Side-chain replacements in a minibinder against an Hpt domain

The binder covered a mostly helical surface on an Hpt domain-containing protein from a Gammaproteobacteria bacterium. That surface included a patch of leucine and isoleucine bordered by acidic residues, a pair of arginines, and a stretch rich in glycine and other small residues, flanked by aromatic rings.

Target sequence: MTEFSGGDDPILRELLPGYLARREEELKMLDEALKNKDFSTLRTIGHNLFGSGGAYGLIRVSELGRQLEVAAQQADSEEIQSTIQQMREFLSNLSI

Starting binder, 94 residues: SDEERQLRLFLRLLERQLKKFAKAADSDEGDDDEAENEISTILNMIEDFLADHKDQVDLVEAIFKRPLDGESSGSFRELQDAADGIFRPRRKRR

This is the structural model for those sequences.
Amino acid sequence: MTEFSGGDDPILRELLPGYLARREEELKMLDEALKNKDFSTLRTIGHNLFGSGGAYGLIRVSELGRQLEVAAQQADSEEIQSTIQQMREFLSNLSI
Amino acid sequence: SDEERQLRLFLRLLERQLKKFAKAADSDEGDDDEAENEISTILNMIEDFLADHKDQVDLVEAIFKRPLDGESSGSFRELQDAADGIFRPRRKRR
């Protein structure tokens, strides 16, 4: 497993476990929202990921958040599913 | 306590983002997209943190507003107005 290294910032190192735990729980919400075709929830979560990811030094989270937000705005279920899977793989490979 | 430590560290991270916003907002280079992105970042990191720390809303709001006190530029006003939605997420009719 790869340890987080988006900068050796002590503040981010202390805060990141909580941020990532919230992202792990959020995957369940994303899966459920997609099953229910709840594009409004998917768009909102995507927007929040886009804004918060960069602040925590996780550019990939921010990128996936924007990708999710755009796909939800277009009701593109296939792209939404792909984006959720990319986030799942990113989180599973990230170690802190 | 660990919760107090997490709050203190979060507030330091928030202050860092506020400094980035102030720099972007004061730039004569005219990068309004950068300032707007920093507003979005600040709002979303606050919202994300408070989702897991709901008992800290009033304290975070008080500290968030302290660095902006006495600042009246349009960009800082815009940030304050947008943040009201986070600190007061439900608008009751009465």

All structures and effects on binding were computed rather than measured, so they are plausible estimates at best.

At the start, the binder's first helix laid L9 and L13 against the target's hydrophobic patch, while its R5 and R16 formed salt bridges with target E14 and D9, respectively. The second helix crossed target G51 and A55 and reached target R22 and R23. Each variant was made from the template, meaning the best design up to that point. Replacements always refer to the binder, and target residues are labelled as such.

Variant 1. The replacements were F to Y at position 10 and D to E at position 48. F10, on the first helix, had grazed target L15 and Y56; D48, on the second, had rested against target Y19 and formed salt bridges with target R22 and R23. The pair was predicted to be damaging. No reliable binding arrangement emerged, so new contacts could not be read. Glutamate kept the charge but may have carried it too far out, although the added hydroxyl at position 10 could also have been responsible.

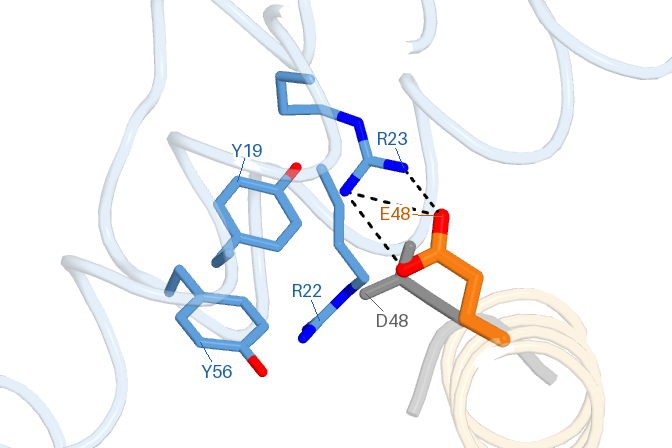
D to E at position 48 beside target Y19, R22, R23 and Y56, with the old side chain gray, the new one orange and target residues blue. Each close-up shows one of several predicted models, with close polar atoms joined by dashes; the text goes by what most predictions agree on, which may be fewer bonds.

Variant 2. D to Q at position 48 was combined with H to Y at position 53. D48 had paired with the target arginines, while H53, in a loop, had only brushed target R22. This variant came out behind in the prediction, and its placement on the target was uncertain. Neutral glutamine cannot form salt bridges, a plausible cost that could not be separated from the loop change.

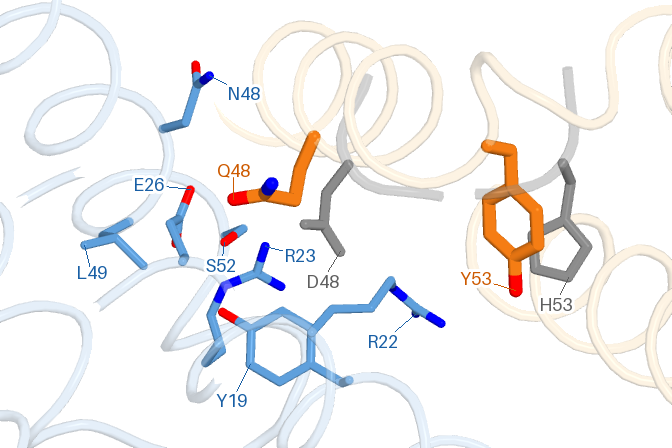
D to Q at position 48 and H to Y at position 53, with target residues including Y19, R22 and R23.

Variant 3. The first helix received Q to W at position 6 and F to V at position 10. Q6 had hydrogen-bonded to the backbone of target E14, and F10 had lain at the fringe of target L15 and Y56. Together the replacements were predicted to destabilize the complex severely. The binder found no well-defined position. Tryptophan may have been too bulky to preserve the hydrogen bond, and valine, which favors helices poorly, may have weakened the fold.

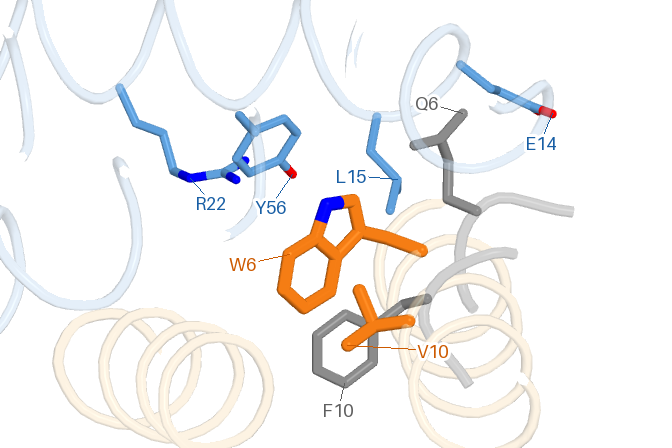
Q to W at position 6 and F to V at position 10, near target E14, L15, R22 and Y56.

Variant 4. L to Y at position 9 came with D to A at position 52. L9 had nestled among target I11, E14 and L15, and D52, ending the second helix, had leaned on target R22. The prediction put this variant behind the template. Without a dependable model of the complex, the cause stayed open between the larger ring and the loss of an acid beside the target arginine.

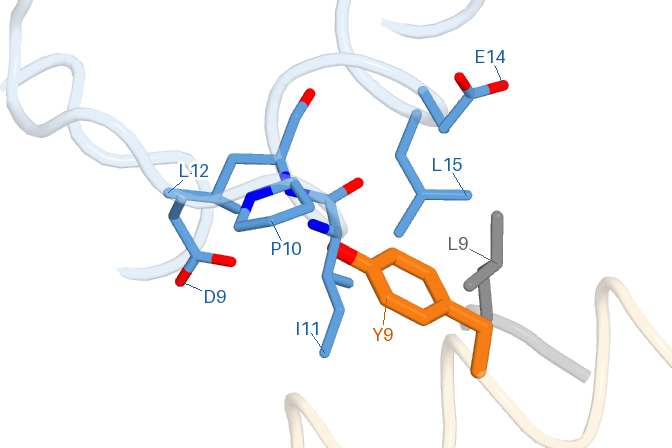
L to Y at position 9, laid onto the template's pose, with target residues including I11, E14 and L15.

Variant 5. The sole replacement was N to A at position 44, in the second helix. N44 had hydrogen-bonded to the backbone of target H47 and touched target N48 and G51. Alanine was predicted to be advantageous, and this variant became the template. A44 gave up the hydrogen bond and fitted against target N48, G51 and S52. A small, helix-favoring residue probably suited a spot where the target's glycine allowed a close approach.

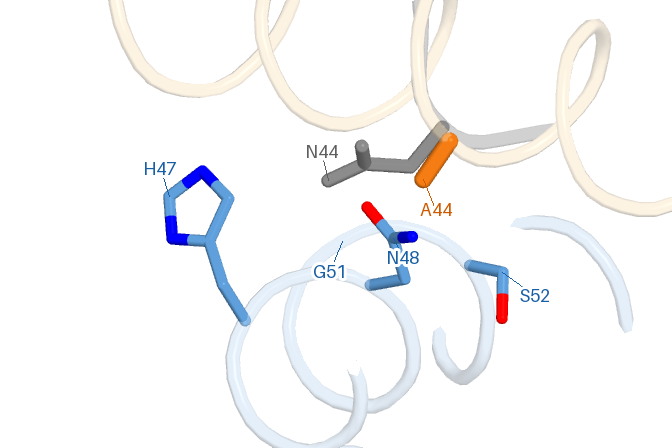
N to A at position 44, opposite target H47, N48, G51 and S52.

Variant 6. N to Y at position 37 altered a second-helix residue that had made no lasting contact with the target. The replacement was predicted to be tolerated, about level with the template, and was not carried forward. Y37 lay against target F50, and binder D52 gained a salt bridge with target R22. These added contacts did not explain the lack of improvement.

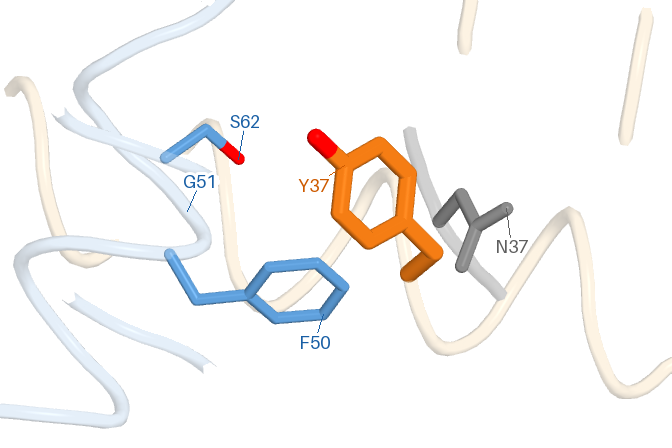
N to Y at position 37, with target F50, G51 and S62.

Variant 7. L to F at position 13 was paired with D to A at position 52. L13 had sat against target L12, L15 and Y56, and D52 against target R22. The combination was predicted to destabilize the complex. F13 additionally reached target I11 and A55, and A52 still met target R22, but binder Q6 lost its hydrogen bond to the target E14 backbone. The ring may have nudged the first helix out of place, or the missing charge at position 52 may have mattered.

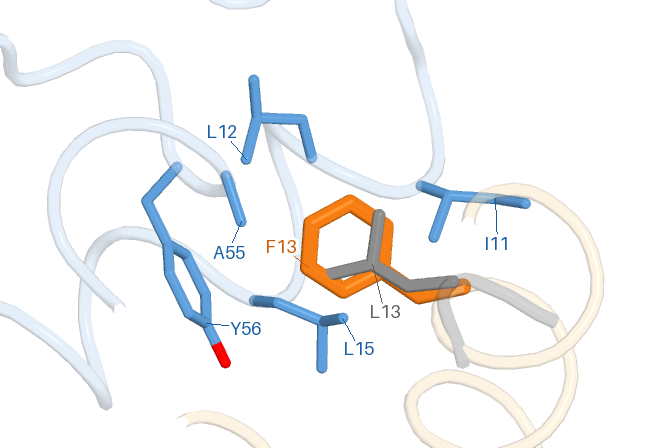
L to F at position 13, among target I11, L12, L15, A55 and Y56.

Variant 8. This variant carried R to W at position 16, S to Q at position 40 and D to S at position 48. R16 had formed a salt bridge with target D9, S40 had skimmed target H47 and G51, and D48 had engaged target Y19, R22 and R23. It came out far behind in the prediction, with no trustworthy fit to the target. Removing salt bridges from both helices was a likely cause, though no single replacement could be blamed.

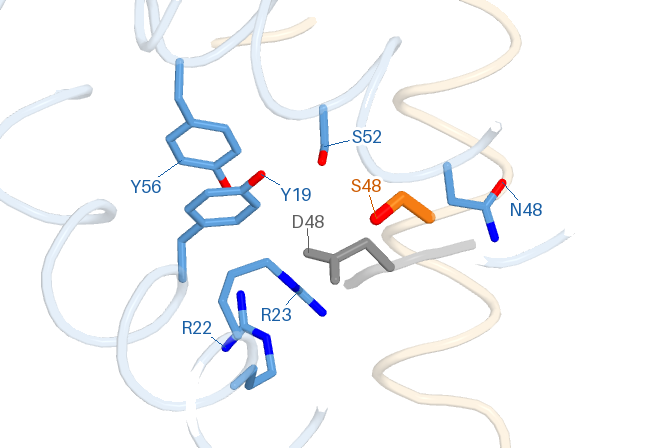
D to S at position 48, with target residues including Y19, R22 and R23.

Variant 9. R to Q at position 12 accompanied D to P at position 48. R12, on the first helix, had lain along target I11, while D48 had held the target arginines. The pair was predicted to be highly damaging, and the binding geometry was unresolved. Proline removes both the charge and a backbone hydrogen-bond donor that a helix needs, making it the likelier, though unproven, cause.

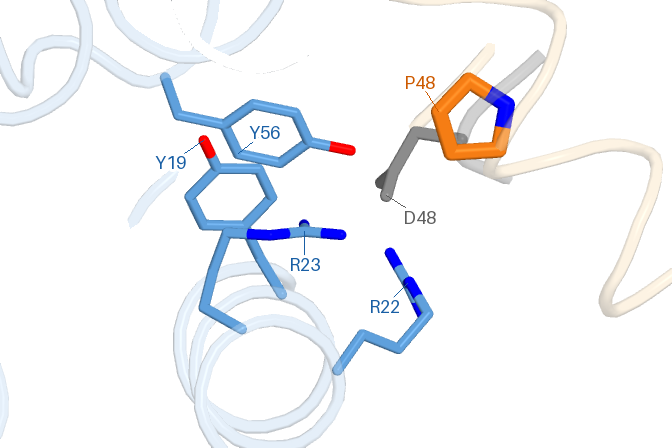
D to P at position 48, facing target Y19, R22, R23 and Y56.

Variant 10. Neighbors in the second helix were changed, S to T at position 40 and T to Q at position 41. S40 had made only glancing contact with target H47 and G51; T41 had touched target G51 and hydrogen-bonded to its backbone. The variant came out ahead in the prediction and became the template. T40 met target F50, while Q41 lost the hydrogen bond but stretched across target G51, G54 and A55. The extra methyl group and the longer side chain may together have covered this shallow surface better.

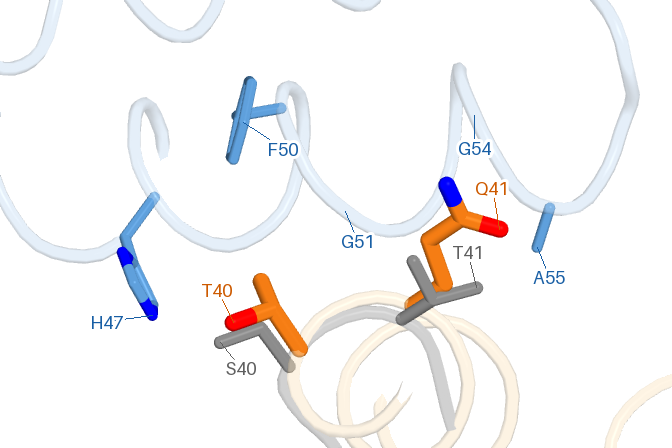
S to T at position 40 and T to Q at position 41, with target H47, F50, G51, G54 and A55.

Variant 11. D to S at position 52 was made alongside S to P at position 75. D52 had rested on target R22, whereas S75, in the fourth helix, had no regular partner on the target. A damaging effect was predicted. S52 scarcely reached target R22, P75 stayed off the interface, and binder Q41 lost contact with target G54. Either the lost acid or a proline-induced shift in the fold could have contributed.

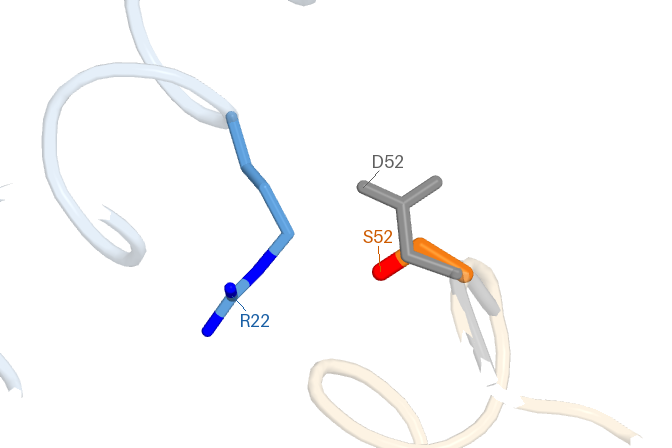
D to S at position 52, next to target R22.

Variant 12. The replacements were R to L at position 12, N to Y at position 37 and E to D at position 47. R12 had contacted target I11; on the second helix, N37 had by now grazed target F50, and E47 had hydrogen-bonded to target N48. The set was predicted to stabilize the complex and was adopted as the template. Binder L12 and D47 kept those partners, Y37 lay on target F50 and hydrogen-bonded to target S62, and binder Q41 gained a hydrogen bond to the target A55 backbone. Leucine plausibly matched the nonpolar target I11 better than arginine had. Since Y37 alone had made no difference earlier, the gain probably involved the other replacements or the altered surroundings.

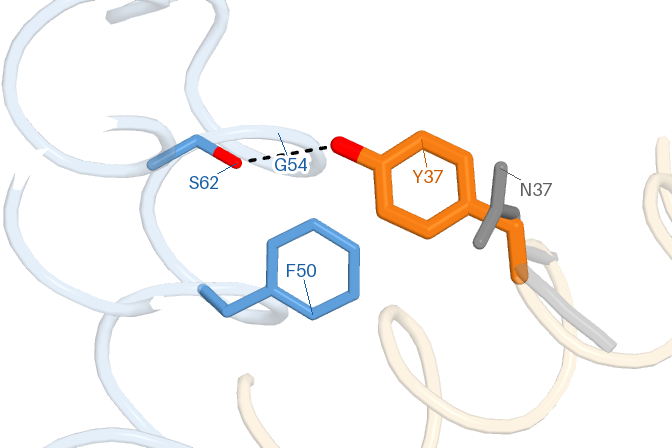
N to Y at position 37, with target F50, G54 and S62.

Variant 13. L to Y at position 9 was joined by Q to K at position 41. L9 had touched target I11, E14 and L15; Q41 had spanned target G51, G54 and A55, hydrogen-bonding to the backbone of the last. The pair was predicted to be advantageous and passed into the template. Y9 retained leucine's contacts and added target P10, K41 covered the same stretch without the hydrogen bond, and binder L13 now reached target I11. Broader coverage of the hydrophobic patch may have helped, as may lysine's charge on an acidic target. Variant 4 had also contained Y9, so its setback likely reflected A52 or the earlier template.

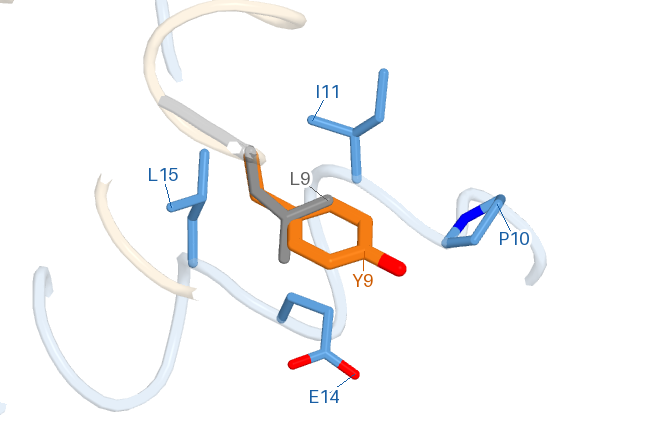
L to Y at position 9, against target P10, I11, E14 and L15.

Variant 14. A to V at position 25, E to M at position 38 and S to P at position 75 fell in the first, second and fourth helices. None of the old residues had consistently touched the target. The prediction placed this variant far behind. The new residues also stayed clear of the target, so contacts offered no explanation; a disturbance of the binder's own fold was possible.

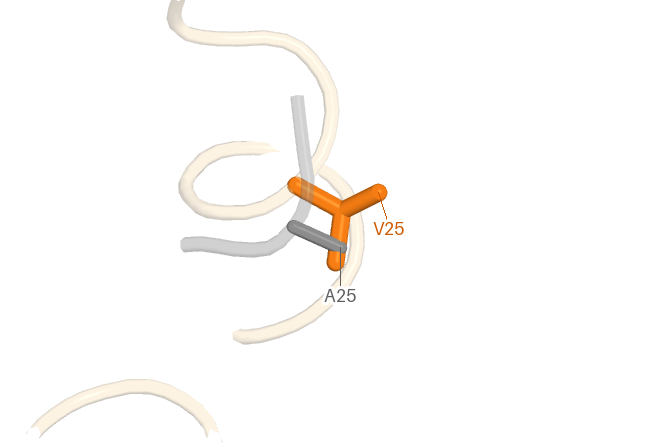
A to V at position 25, with no target residue near enough to be drawn.

Variant 15. Q to N at position 6 was tried with H to R at position 53. Q6 had hydrogen-bonded to the target E14 backbone, and H53 had sat just within reach of target R22. Strong destabilization of the complex was predicted. N6 merely brushed target E14 and L15, and R53 made no stable contact, although binder Q17 picked up target A55. Asparagine was probably too short for the hydrogen bond, and the new arginine may have been repelled by target R22.

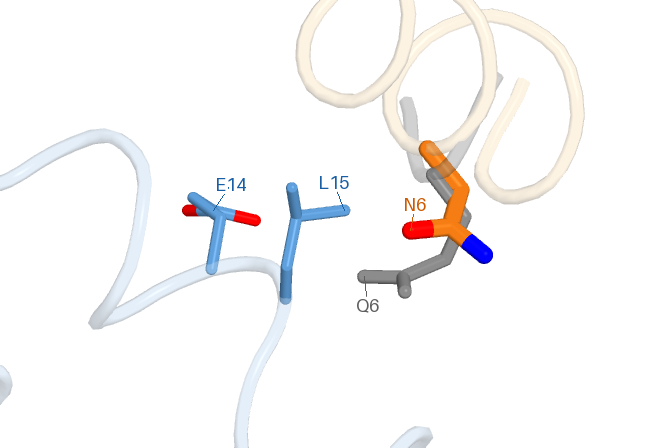
Q to N at position 6, near target E14 and L15.

Variant 16. Q to Y at position 6 was the only replacement, again at the residue that had bonded to the target E14 backbone. It came out behind in the prediction. Y6 rested on target L15 and hydrogen-bonded to that residue's backbone and to target R22. These contacts apparently did not make up for the original bond, suggesting that glutamine's particular reach suited the site.

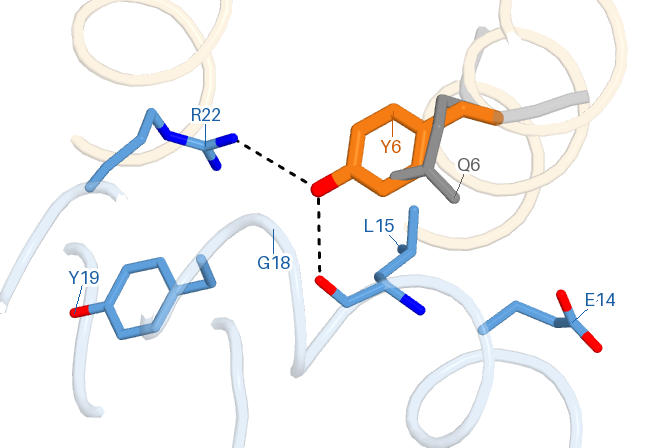
Q to Y at position 6, with target E14, L15, G18, Y19 and R22.

Variant 17. L to F at position 13 was combined with D to A at position 84. L13 had fitted among target I11, L12, L15 and Y56, while D84, in the fourth helix, had lacked any persistent target contact. The replacements were predicted to be damaging. F13 met the same residues as leucine, and A84 remained outside the interface. The ring may have crowded an already filled site, though an effect of A84 could not be excluded.

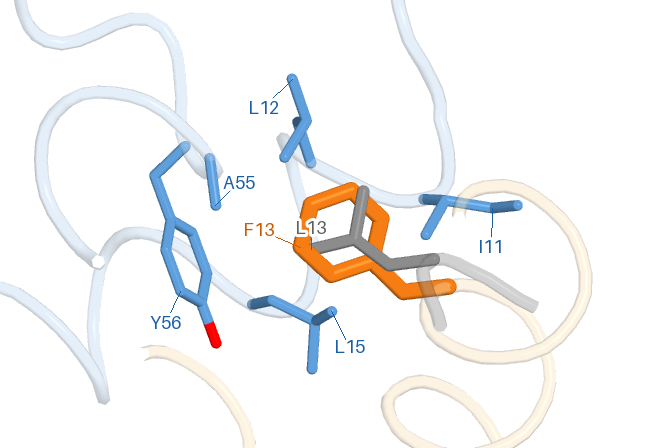
L to F at position 13, beside target I11, L12, L15, A55 and Y56.

Variant 18. L to K at position 12 was made alone, at a leucine that had lain against target I11. It was predicted to destabilize the complex greatly. K12 still touched target I11, so the difference presumably lay in chemistry: a charged side chain made a poorer cover for a hydrophobic one. This agreed with the gain in variant 12, where leucine had replaced arginine.

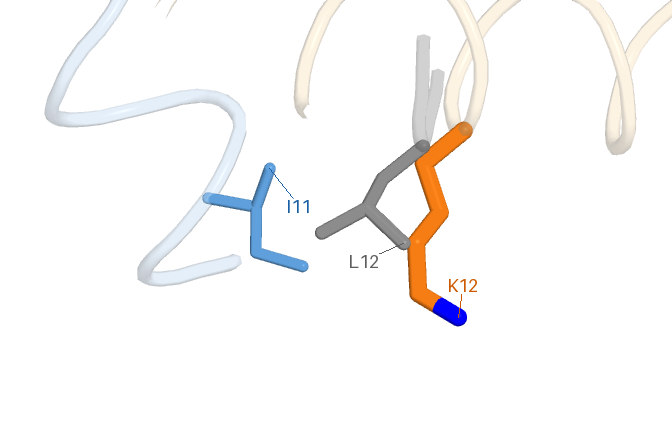
L to K at position 12, next to target I11.

Variant 19. L to F at position 13 came with two loop replacements, G to A at position 30 and E to A at position 71. L13 had contacted target I11, L12, L15 and Y56, and neither loop residue had engaged the target steadily. This variant fell far behind in the prediction. F13 kept leucine's partners and the alanines gained none, leaving the size of the loss unexplained. Crowding by the ring or reduced loop flexibility might have played a part.

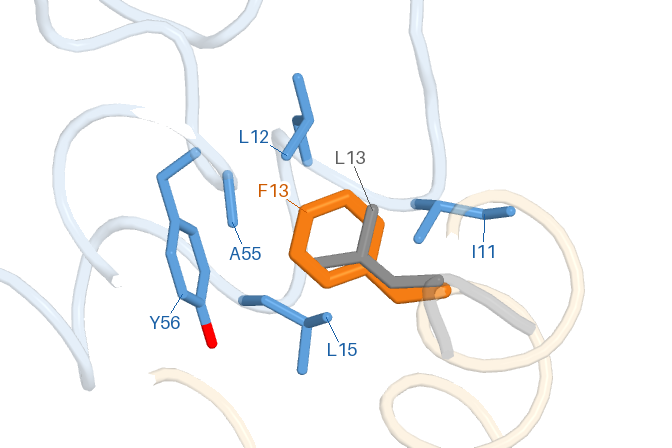
L to F at position 13, shown with target I11, L12, L15, A55 and Y56.

The best design overall was variant 13, which came out far ahead of the start in the prediction and had a confidently modelled interface. It differed from the starting binder by carrying Y9, L12, Y37, T40, K41, A44 and D47.

Final binder: SDEERQLRYFLLLLERQLKKFAKAADSDEGDDDEAEYEITKILAMIDDFLADHKDQVDLVEAIFKRPLDGESSGSFRELQDAADGIFRPRRKRR

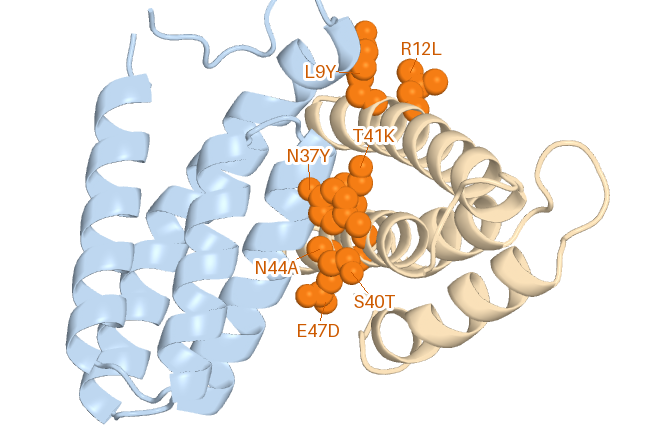
The whole final complex, with the target pale blue, the binder pale orange and side chains that differ from the start as orange spheres.

On the binder's first helix, the predictions favored a nonpolar face over target P10, I11, L12, L15 and Y56, made of tyrosine at position 9 and leucines at positions 12 and 13. Polar contacts framed it: glutamine at position 6 bonded to the target E14 backbone, and arginines at positions 5 and 16 paired with target E14 and D9.

On the second helix, they favored a small alanine at position 44 opposite target G51, a long side chain at position 41 across target G51, G54 and A55, and Y37 and T40 against target F50. Binder M45 also covered target A55, and D47 hydrogen-bonded to target N48. Aspartates at positions 48 and 52 faced the target arginines. Single replacements directly supported the choices at positions 6, 12 and 44; the others rested on combined replacements or modelled contacts.

The predictions argued against lysine at position 12 and against exchanging Q6 for a shorter or aromatic residue. Every variant that replaced D48 or D52, put phenylalanine at position 13 or introduced a proline into a helix also came out behind, though always in company with other changes. Additional contacts alone did not ensure a predicted gain, and changes away from the interface were not reliably harmless.